Interviewer: The target is a Reelin domain-containing protein from Otophysi: MMPRHGGTEPQPNPAPYTIHPSSTTFQTGNPITVVIKGPDYRGVLLEARSGSDSKAIGTWQTPPSDTKFLACSGNQQGAITHANTNIKNNSTIYTWIPPATAKNVVFMATVAQQRTVFWVHVKSSTLTSGE

The starting nanobody, numbered sequentially, is: QVQLVESGGGLVQSGDSLRLSCTASGRDDFIYFNGWYRQAPGKRRELVADIDLAGSIEYADSVKGRFTISRDNTKDTVYLQMNSLKPEDTAVYYCNAIDFRTGVDYWGKGTQVTVSS

Predicted complex (target, then binder):
């Protein structure tokens, strides 16, 4: 028997979370605020991606309480993750700075209600450059 | 690609101590150590101890007070200190991690711990 049945797996049902950016358009260097709406959550990994690219883009500003930066592909401010298991919620606000080179951006998150109850690939709508 | 390598297992007597280690290699991404599991012959794999990215720790009731999990992030290594070993602790011990970005689990090959009375 392969031991995978004893590990952790993401939830197969649709996530009860949605990602709400402050705008559907962005300008280079102008902050976008992001809220993850849904039930209270304890774990998070949040990044922005360009199109189907697997590489995180842009930079996050000072993480809200109970979160921290996570380095991604040499970018020390490339993602935000939880710093502890304290509750985050609809009032937790993340701030992202668009890079000069992106045209289309999707925010993507993994969100955990608790250690074994989590959803991957939670996505925002696509944001477009207003340039 | 992620590889997990356990070490530190062996044959010991009841009351002895062992320290297991698990090292991750081949990564620069979102690997989150879940902790240690064990599987005795004919039994289901069970959680022994876990530690999340934020340092929160849980232990199985059968090992509380005897086992201690710890993490050295500078070495991409998680440890399991096992004191006061009992024959019931005999099992293959596995370390487990998850890519938190994708939800894909990684398992080591396991290290055998055998405790004789």
């Amino acid at each position: 028997m392969m031991p995978r049945h004893g590990g952790t797996e993401p939830q197969p049902n649709p996530a009860p979370y949605t990602i709400h950016p402050s705008s559907t358009t962005f300008q280079t260097g102008n902050p976008i605020t992001v809220v993850i709406k849904g039930p209270d959550y304890r774990g998070v990994l949040l990044e922005a991606r360009s199109g189907s690219d697997s590489k995180a883009i842009g930079t996050w500003q000072t993480p809200p309480s109970d979160t921290k930066f996570l380095a991604c592909s040499g970018n020390q401010q490339g993602a935000i993750t939880h710093a502890n298991t304290n509750i985050k919620n609809n009032s937790t606000i993340y701030t992202w700075i668009p890079p000069a080179t992106a045209k289309n951006v999707v925010f993507m998150a993994t969100v955990a209600q608790q250690r074994t109850v989590f959803w991957v690939h939670v996505k925002s709508s696509t944001l477009t450059s207003g340039e | 690609q992620v590889q997990l390598v356990e070490s530190g297992g062996g044959l010991v007597q009841s009351g002895d101590s062992l320290r297991l280690s698990c090292t991750a290699s081949g990564r620069d991404d979102f690997i989150y150590f879940n902790g240690w599991y064990r599987q005795a012959p004919g039994k289901r794999r069970e959680l022994v101890a876990d530690i999340d990215l934020a340092g929160s720790i849980e232990y199985a009731d059968s090992v509380k007070g005897r086992f201690t999990i710890s993490r050295d992030n500078t070495k991409d290594t998680v440890y399991l200190q096992m004191n006061s070993l009992k024959p019931e602790d005999t099992a293959v011990y596995y370390c487990n991690a998850i890519d938190f970005r994708t939800g894909v689990d990684y398992w080591g090959k396991g290290t055998q711990v055998t405790v004789s009375s």

Designer: All structures and outcomes here are computed predictions, with no measured affinities behind them.

Interviewer: The first variant is F100L, in the binder's CDR3. What does Phe100 touch?

Designer: It packs against the target's Val44, Leu45, His82 and Thr110, with a backbone hydrogen bond to Thr110. The substitution is predicted to be deleterious. No reliable pose emerges, perhaps because leucine cannot cover this patch as a broad aromatic ring does.

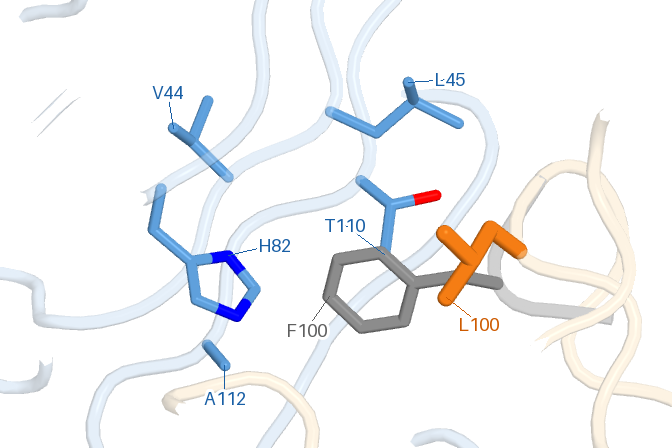
F100L near Val44, Leu45, His82, Thr110 and Ala112, with the old side chain gray, the new orange and target residues blue. Here and below, any dashes link polar atoms that lie close in one sampled model; the text goes by what most predictions agree on, which may be fewer bonds.

Interviewer: What about S56R with N96D?

Designer: Ser56 in CDR2 grazes the target's Thr85, while Asn96 in CDR3 has no consistent contact. The pair is predicted to be deleterious, and its placement becomes uncertain. Both add charge, but these sparse contacts don't explain the result.

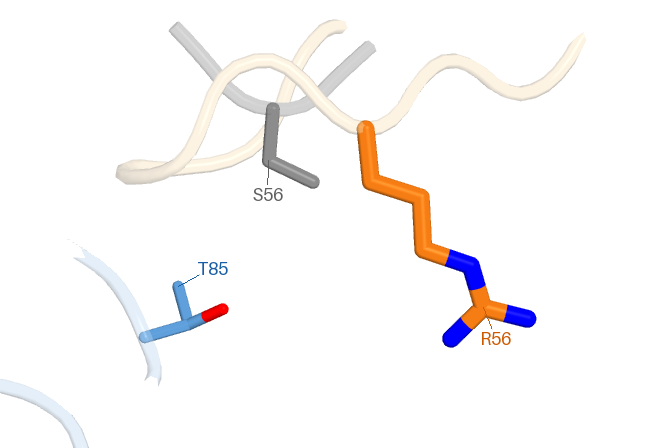
S56R beside the target's Thr85.

Interviewer: And D50W with T102L?

Designer: Asp50 in CDR2 forms a salt bridge with the target's Arg115; Thr102 in CDR3 brushes its Val120 and His121. The prediction is deleterious, with no dependable pose. Trading a charge partner for bulky tryptophan is a plausible cause, though T102L may contribute.

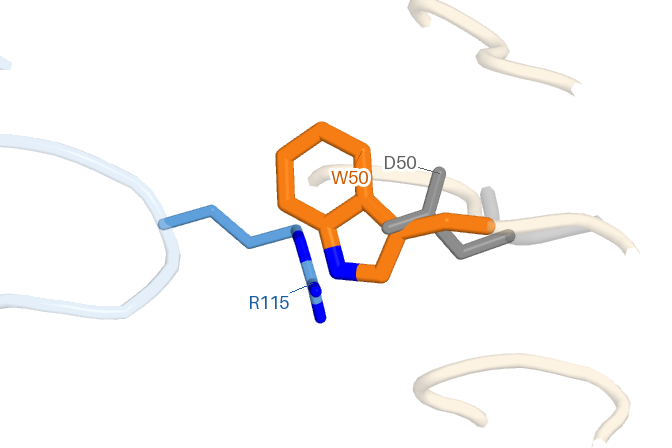
D50W overlaid on the earlier pose, near the target's Arg115.

Interviewer: What does D105N do?

Designer: Asp105 in CDR3 lightly touches the target's Arg4 and Thr8. This substitution is predicted to be beneficial and enters the working design. Asn105 packs against the target's Gly7 and hydrogen-bonds to the Thr8 backbone, while the binder's Ile98 gains contact with Thr8. An amide can donate a hydrogen bond where a carboxylate cannot, which may suit this loop.

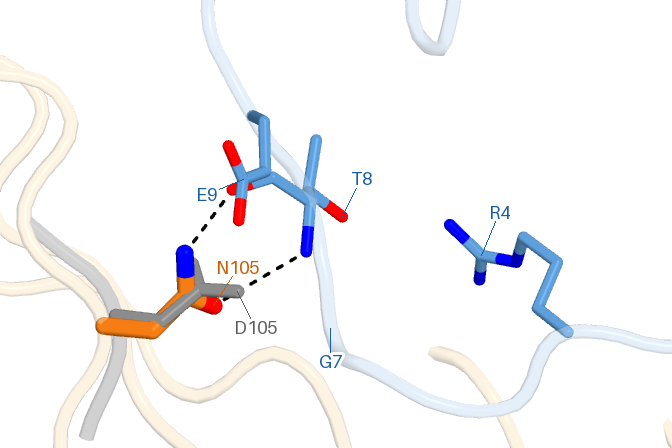
D105N among the target's Arg4, Gly7, Thr8 and Glu9.

Interviewer: How about I98M, also in CDR3?

Designer: Ile98 rests against the target's Thr8 and Phe118. The change is predicted to be neutral, so isoleucine stays. Methionine makes the same contacts, suggesting that either hydrophobic shape fits.

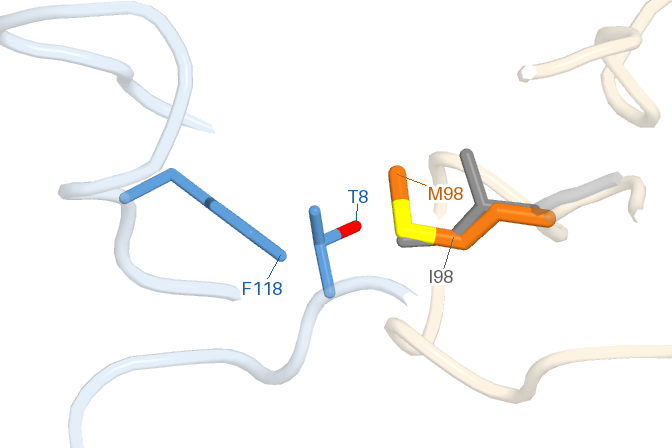
I98M beside the target's Thr8 and Phe118.

Interviewer: And T102S?

Designer: Thr102 only skims the target's Val120 and His121. Serine comes out neutral in the prediction and is not kept. It skims the same residues, so threonine's methyl group probably adds little.

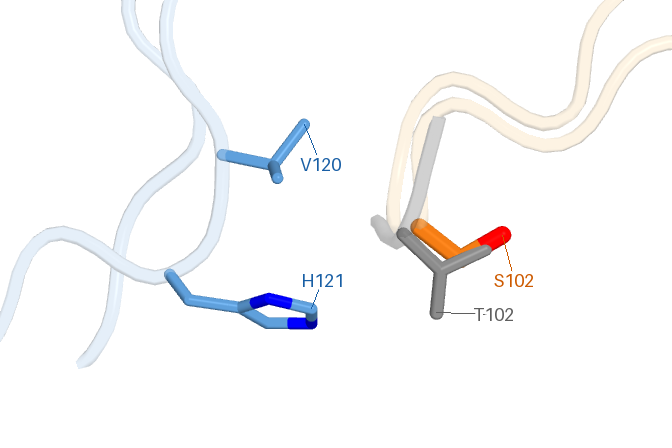
T102S near the target's Val120 and His121.

Interviewer: What happens with D29S and L53D together?

Designer: Asp29 in CDR1 lies against the target's Leu70, and Leu53 in CDR2 against its His82. The combination is predicted to be beneficial, and both join the working design. Ser29 keeps Leu70 and hydrogen-bonds to the target's Ala71 backbone; Asp53 keeps His82 and adds a hydrogen bond to it. The binder's Phe30 loses its packing with the target's Leu45. The new bonds may outweigh that loss, but neither substitution can be credited alone.

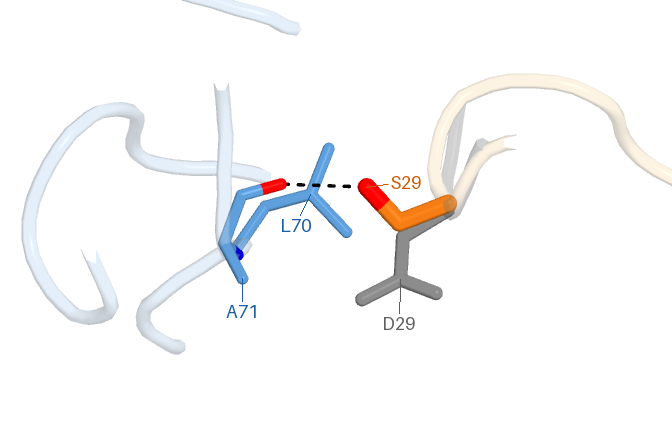
D29S beside the target's Leu70 and Ala71.

Interviewer: Next are D52N and A54T, both in CDR2.

Designer: Asp52 sits at the edge of the target's Thr85 and Arg115, and Ala54 packs against its Asn84. Together they are predicted to be deleterious. Thr54 adds the target's Ala83, but Asn52 no longer reaches Arg115, and the binder's Glu58 leaves the target's Met1. Removing negative charge near Arg115 may be the cost.

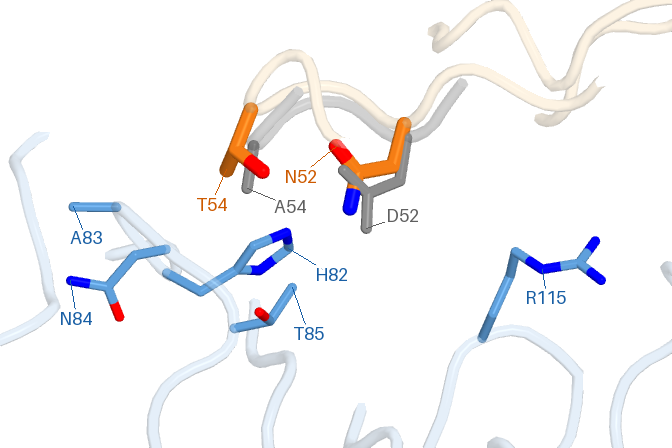
A54T and D52N near the target's His82, Ala83, Asn84, Thr85 and Arg115.

Interviewer: What about R101H with G103N, in CDR3?

Designer: Arg101 packs against the target's Leu45, forms a salt bridge with Glu47 and hydrogen-bonds to the Ser54 backbone, despite the like-charged Arg49 nearby. Gly103 grazes the target's Thr8, Glu9, Pro10, Phe118 and Val120. This variant is predicted to be strongly deleterious and has no trustworthy pose. Histidine lacks arginine's reach and dependable charge, and asparagine may crowd the space glycine occupies.

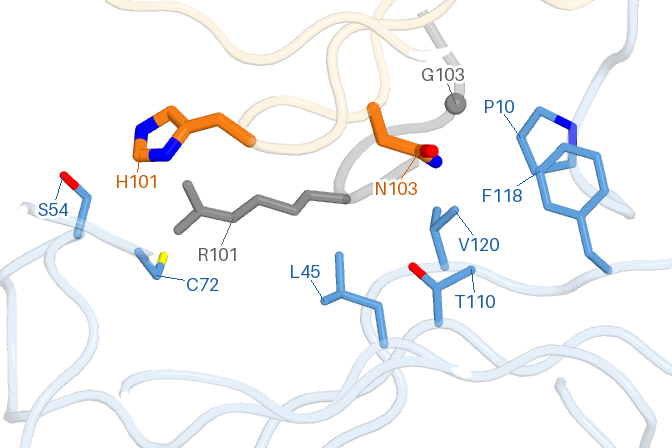
R101H and G103N overlaid on the earlier pose, near the target's Pro10, Leu45, Ser54, Thr110, Phe118 and Val120.

Interviewer: And D53L with E58L?

Designer: Asp53 hydrogen-bonds to the target's His82, and Glu58 in CDR2 packs against its Met1. A deleterious effect is predicted. Leu53 only brushes the target's His82 and Ala112, and Leu58 has no lasting contact, although the binder's Phe30 gains packing with Leu70. Losing both acidic side chains' contacts probably matters, in unknown proportions.

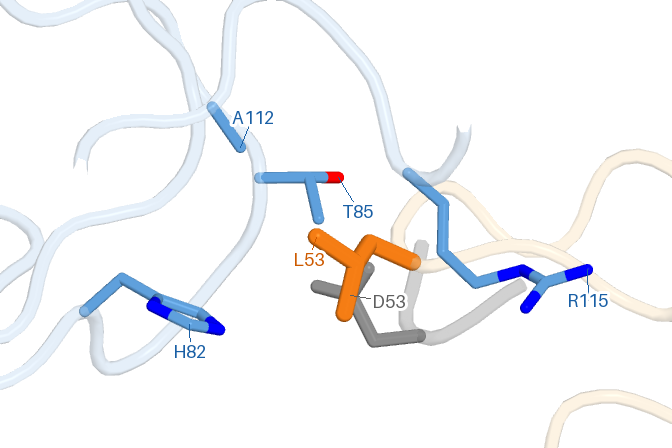
D53L near the target's His82, Thr85, Ala112 and Arg115, with the old binder overlaid on the new pose.

Interviewer: How does D52Y with R101Q fare?

Designer: Asp52 is in light contact with the target's Thr85 and Arg115, while Arg101 pairs with its Glu47. The variant is predicted to be strongly deleterious. Tyr52 packs against Thr85 and Arg115, and Gln101 hydrogen-bonds to Glu47 and, through its backbone, Thr110. But the salt bridge is gone and the pose shifts, costing the binder contacts with the target's Leu70 and His5. The extra packing apparently cannot compensate.

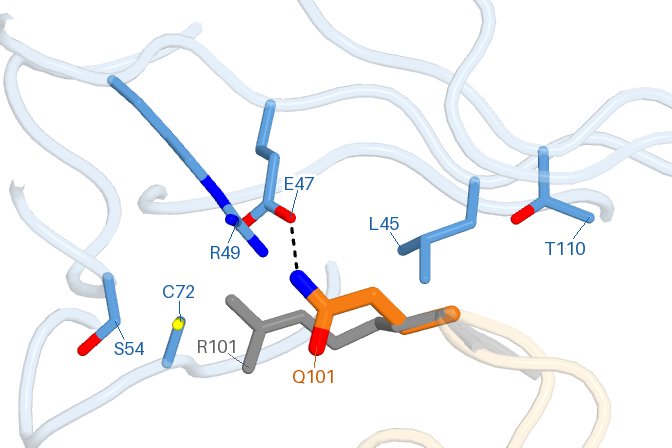
R101Q near the target's Leu45, Glu47, Arg49, Ser54, Cys72 and Thr110.

Interviewer: What of F30I with R101M?

Designer: Phe30 in CDR1 now only grazes the target's Leu45 and Leu70; Arg101 still engages its Leu45, Glu47 and Ser54. Here the prediction is strongly deleterious, with no convincing pose. Methionine offers length without a charge for Glu47, which could explain it, though F30I is not tested separately.

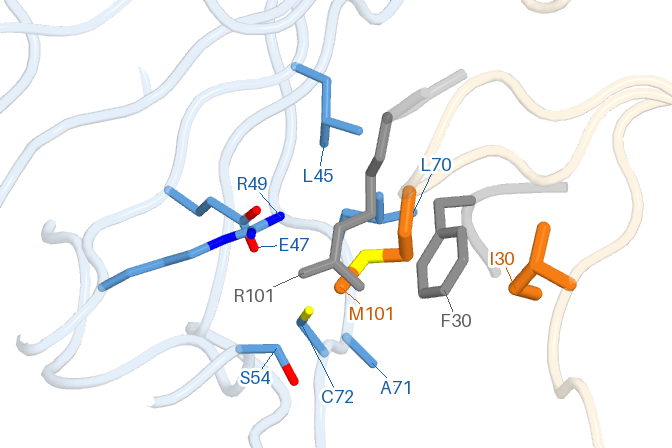
R101M and F30I overlaid on the earlier pose, near the target's Leu45, Glu47, Arg49, Ser54 and Leu70.

Interviewer: And E58P with G103D?

Designer: Glu58 leans on the target's Met1, and Gly103 lies close to its Pro10, Phe118 and Val120. These substitutions are predicted to be strongly deleterious, leaving the pose unresolved. Proline may distort the binder's backbone, or aspartate may fit poorly among those nonpolar neighbours.

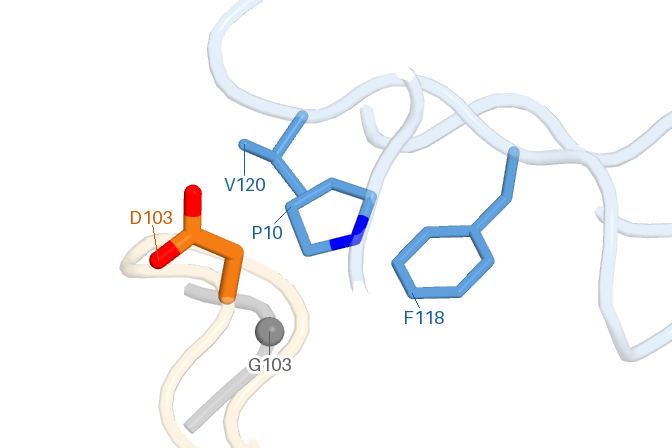
G103D near the target's Pro10, Phe118 and Val120.

Interviewer: What about R101K with T102F?

Designer: Arg101 bonds with the target's Glu47 and Ser54, and Thr102 skims its Pro10, Val120 and His121. The pair is predicted to be deleterious. Lys101 keeps the salt bridge and gains a backbone bond to the target's Thr110, but loses Ser54. Phe102 makes only glancing contacts, though the binder's Phe30 and Phe100 gain packing. Charge alone may not replace arginine's branched hydrogen-bonding group, or Phe102 may be the problem.

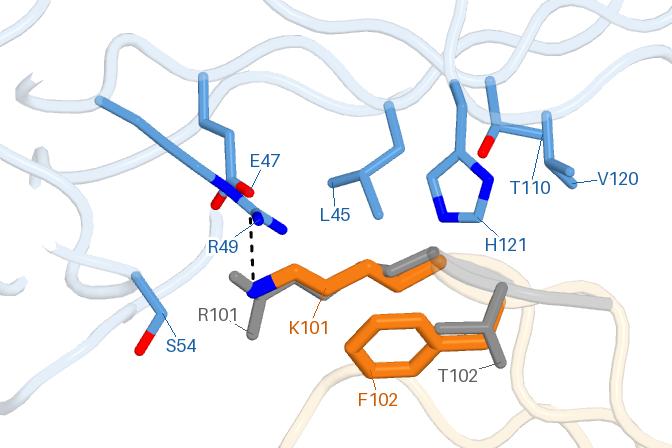
R101K and T102F near the target's Leu45, Glu47, Arg49, Ser54, Thr110, Val120 and His121.

Interviewer: What does N105Q do?

Designer: Asn105 packs against the target's Gly7 and bonds to its Thr8 backbone. Glutamine is predicted to be deleterious, although it keeps both contacts. The binder's Phe30 and Arg101 gain contacts, but its Ser29 loses the target's Leu70 and Ala71, and framework Arg44 loses His5. The longer side chain may nudge the whole binder.

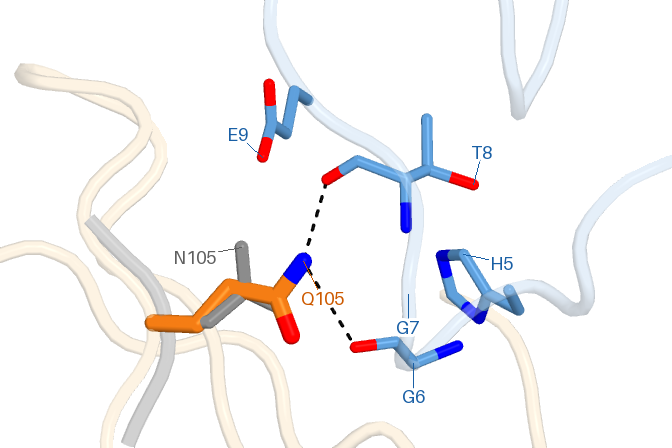
N105Q beside the target's His5, Gly6, Gly7, Thr8 and Glu9.

Interviewer: And A54V with I98M?

Designer: Ala54 contacts the target's Asn84, and Ile98 its Thr8 and Phe118. The pair is predicted to be beneficial, and the working design takes both. Met98 keeps the same partners, Val54 lightly touches the target's His82 and Thr85, and the binder's Arg101 gains a backbone bond to Thr110. I98M alone is neutral in an earlier design, which hints at valine or the combination, but the contacts give no clear explanation.

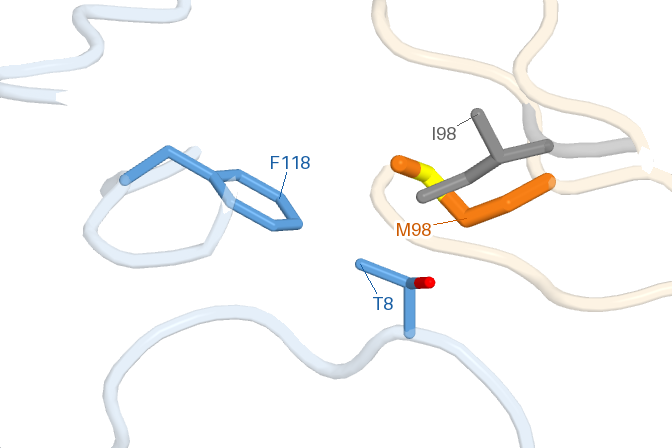
I98M against the target's Thr8 and Phe118.

Interviewer: What about D28T with S56N?

Designer: Asp28 in CDR1 has no stable contact, while the backbone of Ser56 now hydrogen-bonds to the target's Arg115. The predicted effect is deleterious. Thr28 still finds no partner, and Asn56 merely brushes the target's Thr85. The binder's Ile51 picks up a backbone bond to Arg115, but its Glu58 loses a salt bridge there, and other packing rearranges. Disturbing the network around Arg115 may be responsible.

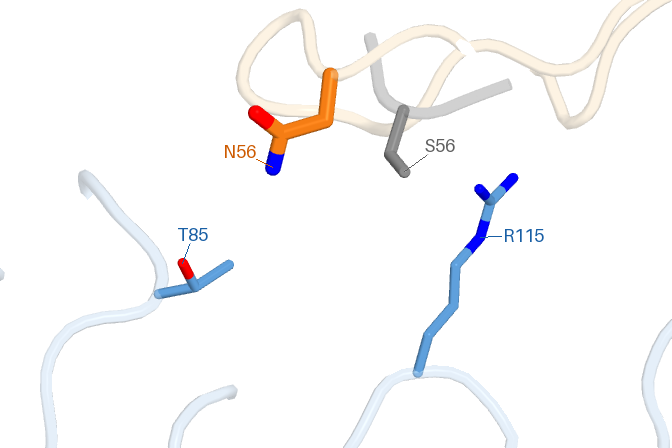
S56N near the target's Thr85 and Arg115.

Interviewer: Which design comes out best overall?

Designer: The one carrying D29S, L53D, A54V, I98M and D105N. It is predicted to be far better than the start, with moderate confidence in its interface.

Its sequence is: QVQLVESGGGLVQSGDSLRLSCTASGRDSFIYFNGWYRQAPGKRRELVADIDDVGSIEYADSVKGRFTISRDNTKDTVYLQMNSLKPEDTAVYYCNAMDFRTGVNYWGKGTQVTVSS

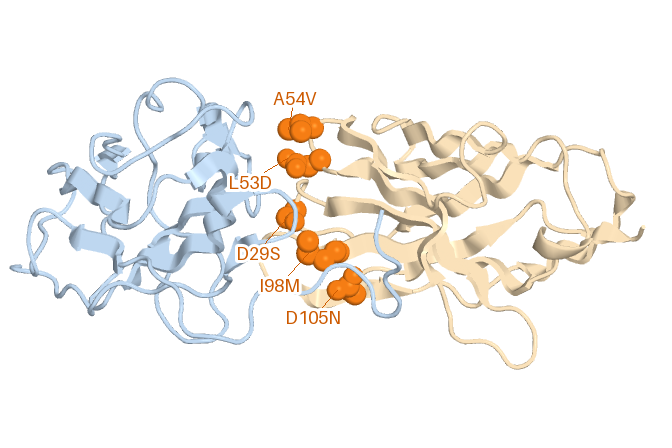
The final complex, with the target pale blue, the binder pale orange and side chains differing from the start as orange spheres.

Interviewer: So what does this target want from a binder?

Designer: The predictions favor aromatic Phe100 against the target's Val44, Leu45, His82, Thr110 and Ala112, and isoleucine or methionine at binder position 98 against Thr8 and Phe118. At 105 they favor a short amide, asparagine, for the target's Thr8 backbone. Framework residues Tyr37, Arg44, Arg45, Leu47 and Trp107 hold the adjoining target stretch from Arg4 to Gly7.

They also favor an acidic CDR2, with Asp50, Asp52 and Glu58 around the target's Arg115 and Asp53 bonding to its His82. The binder's Ser29 and Val54 each arrive with another substitution, so their own value is uncertain. Arg101 looks worth keeping, although its salt bridge to the target's Glu47 is absent from the final model.

The predictions argue against leucine at 100 and glutamine at 105. On the weaker evidence of paired substitutions, they also discourage removing those CDR2 acids, replacing Arg101, or enlarging Ser56 or Gly103.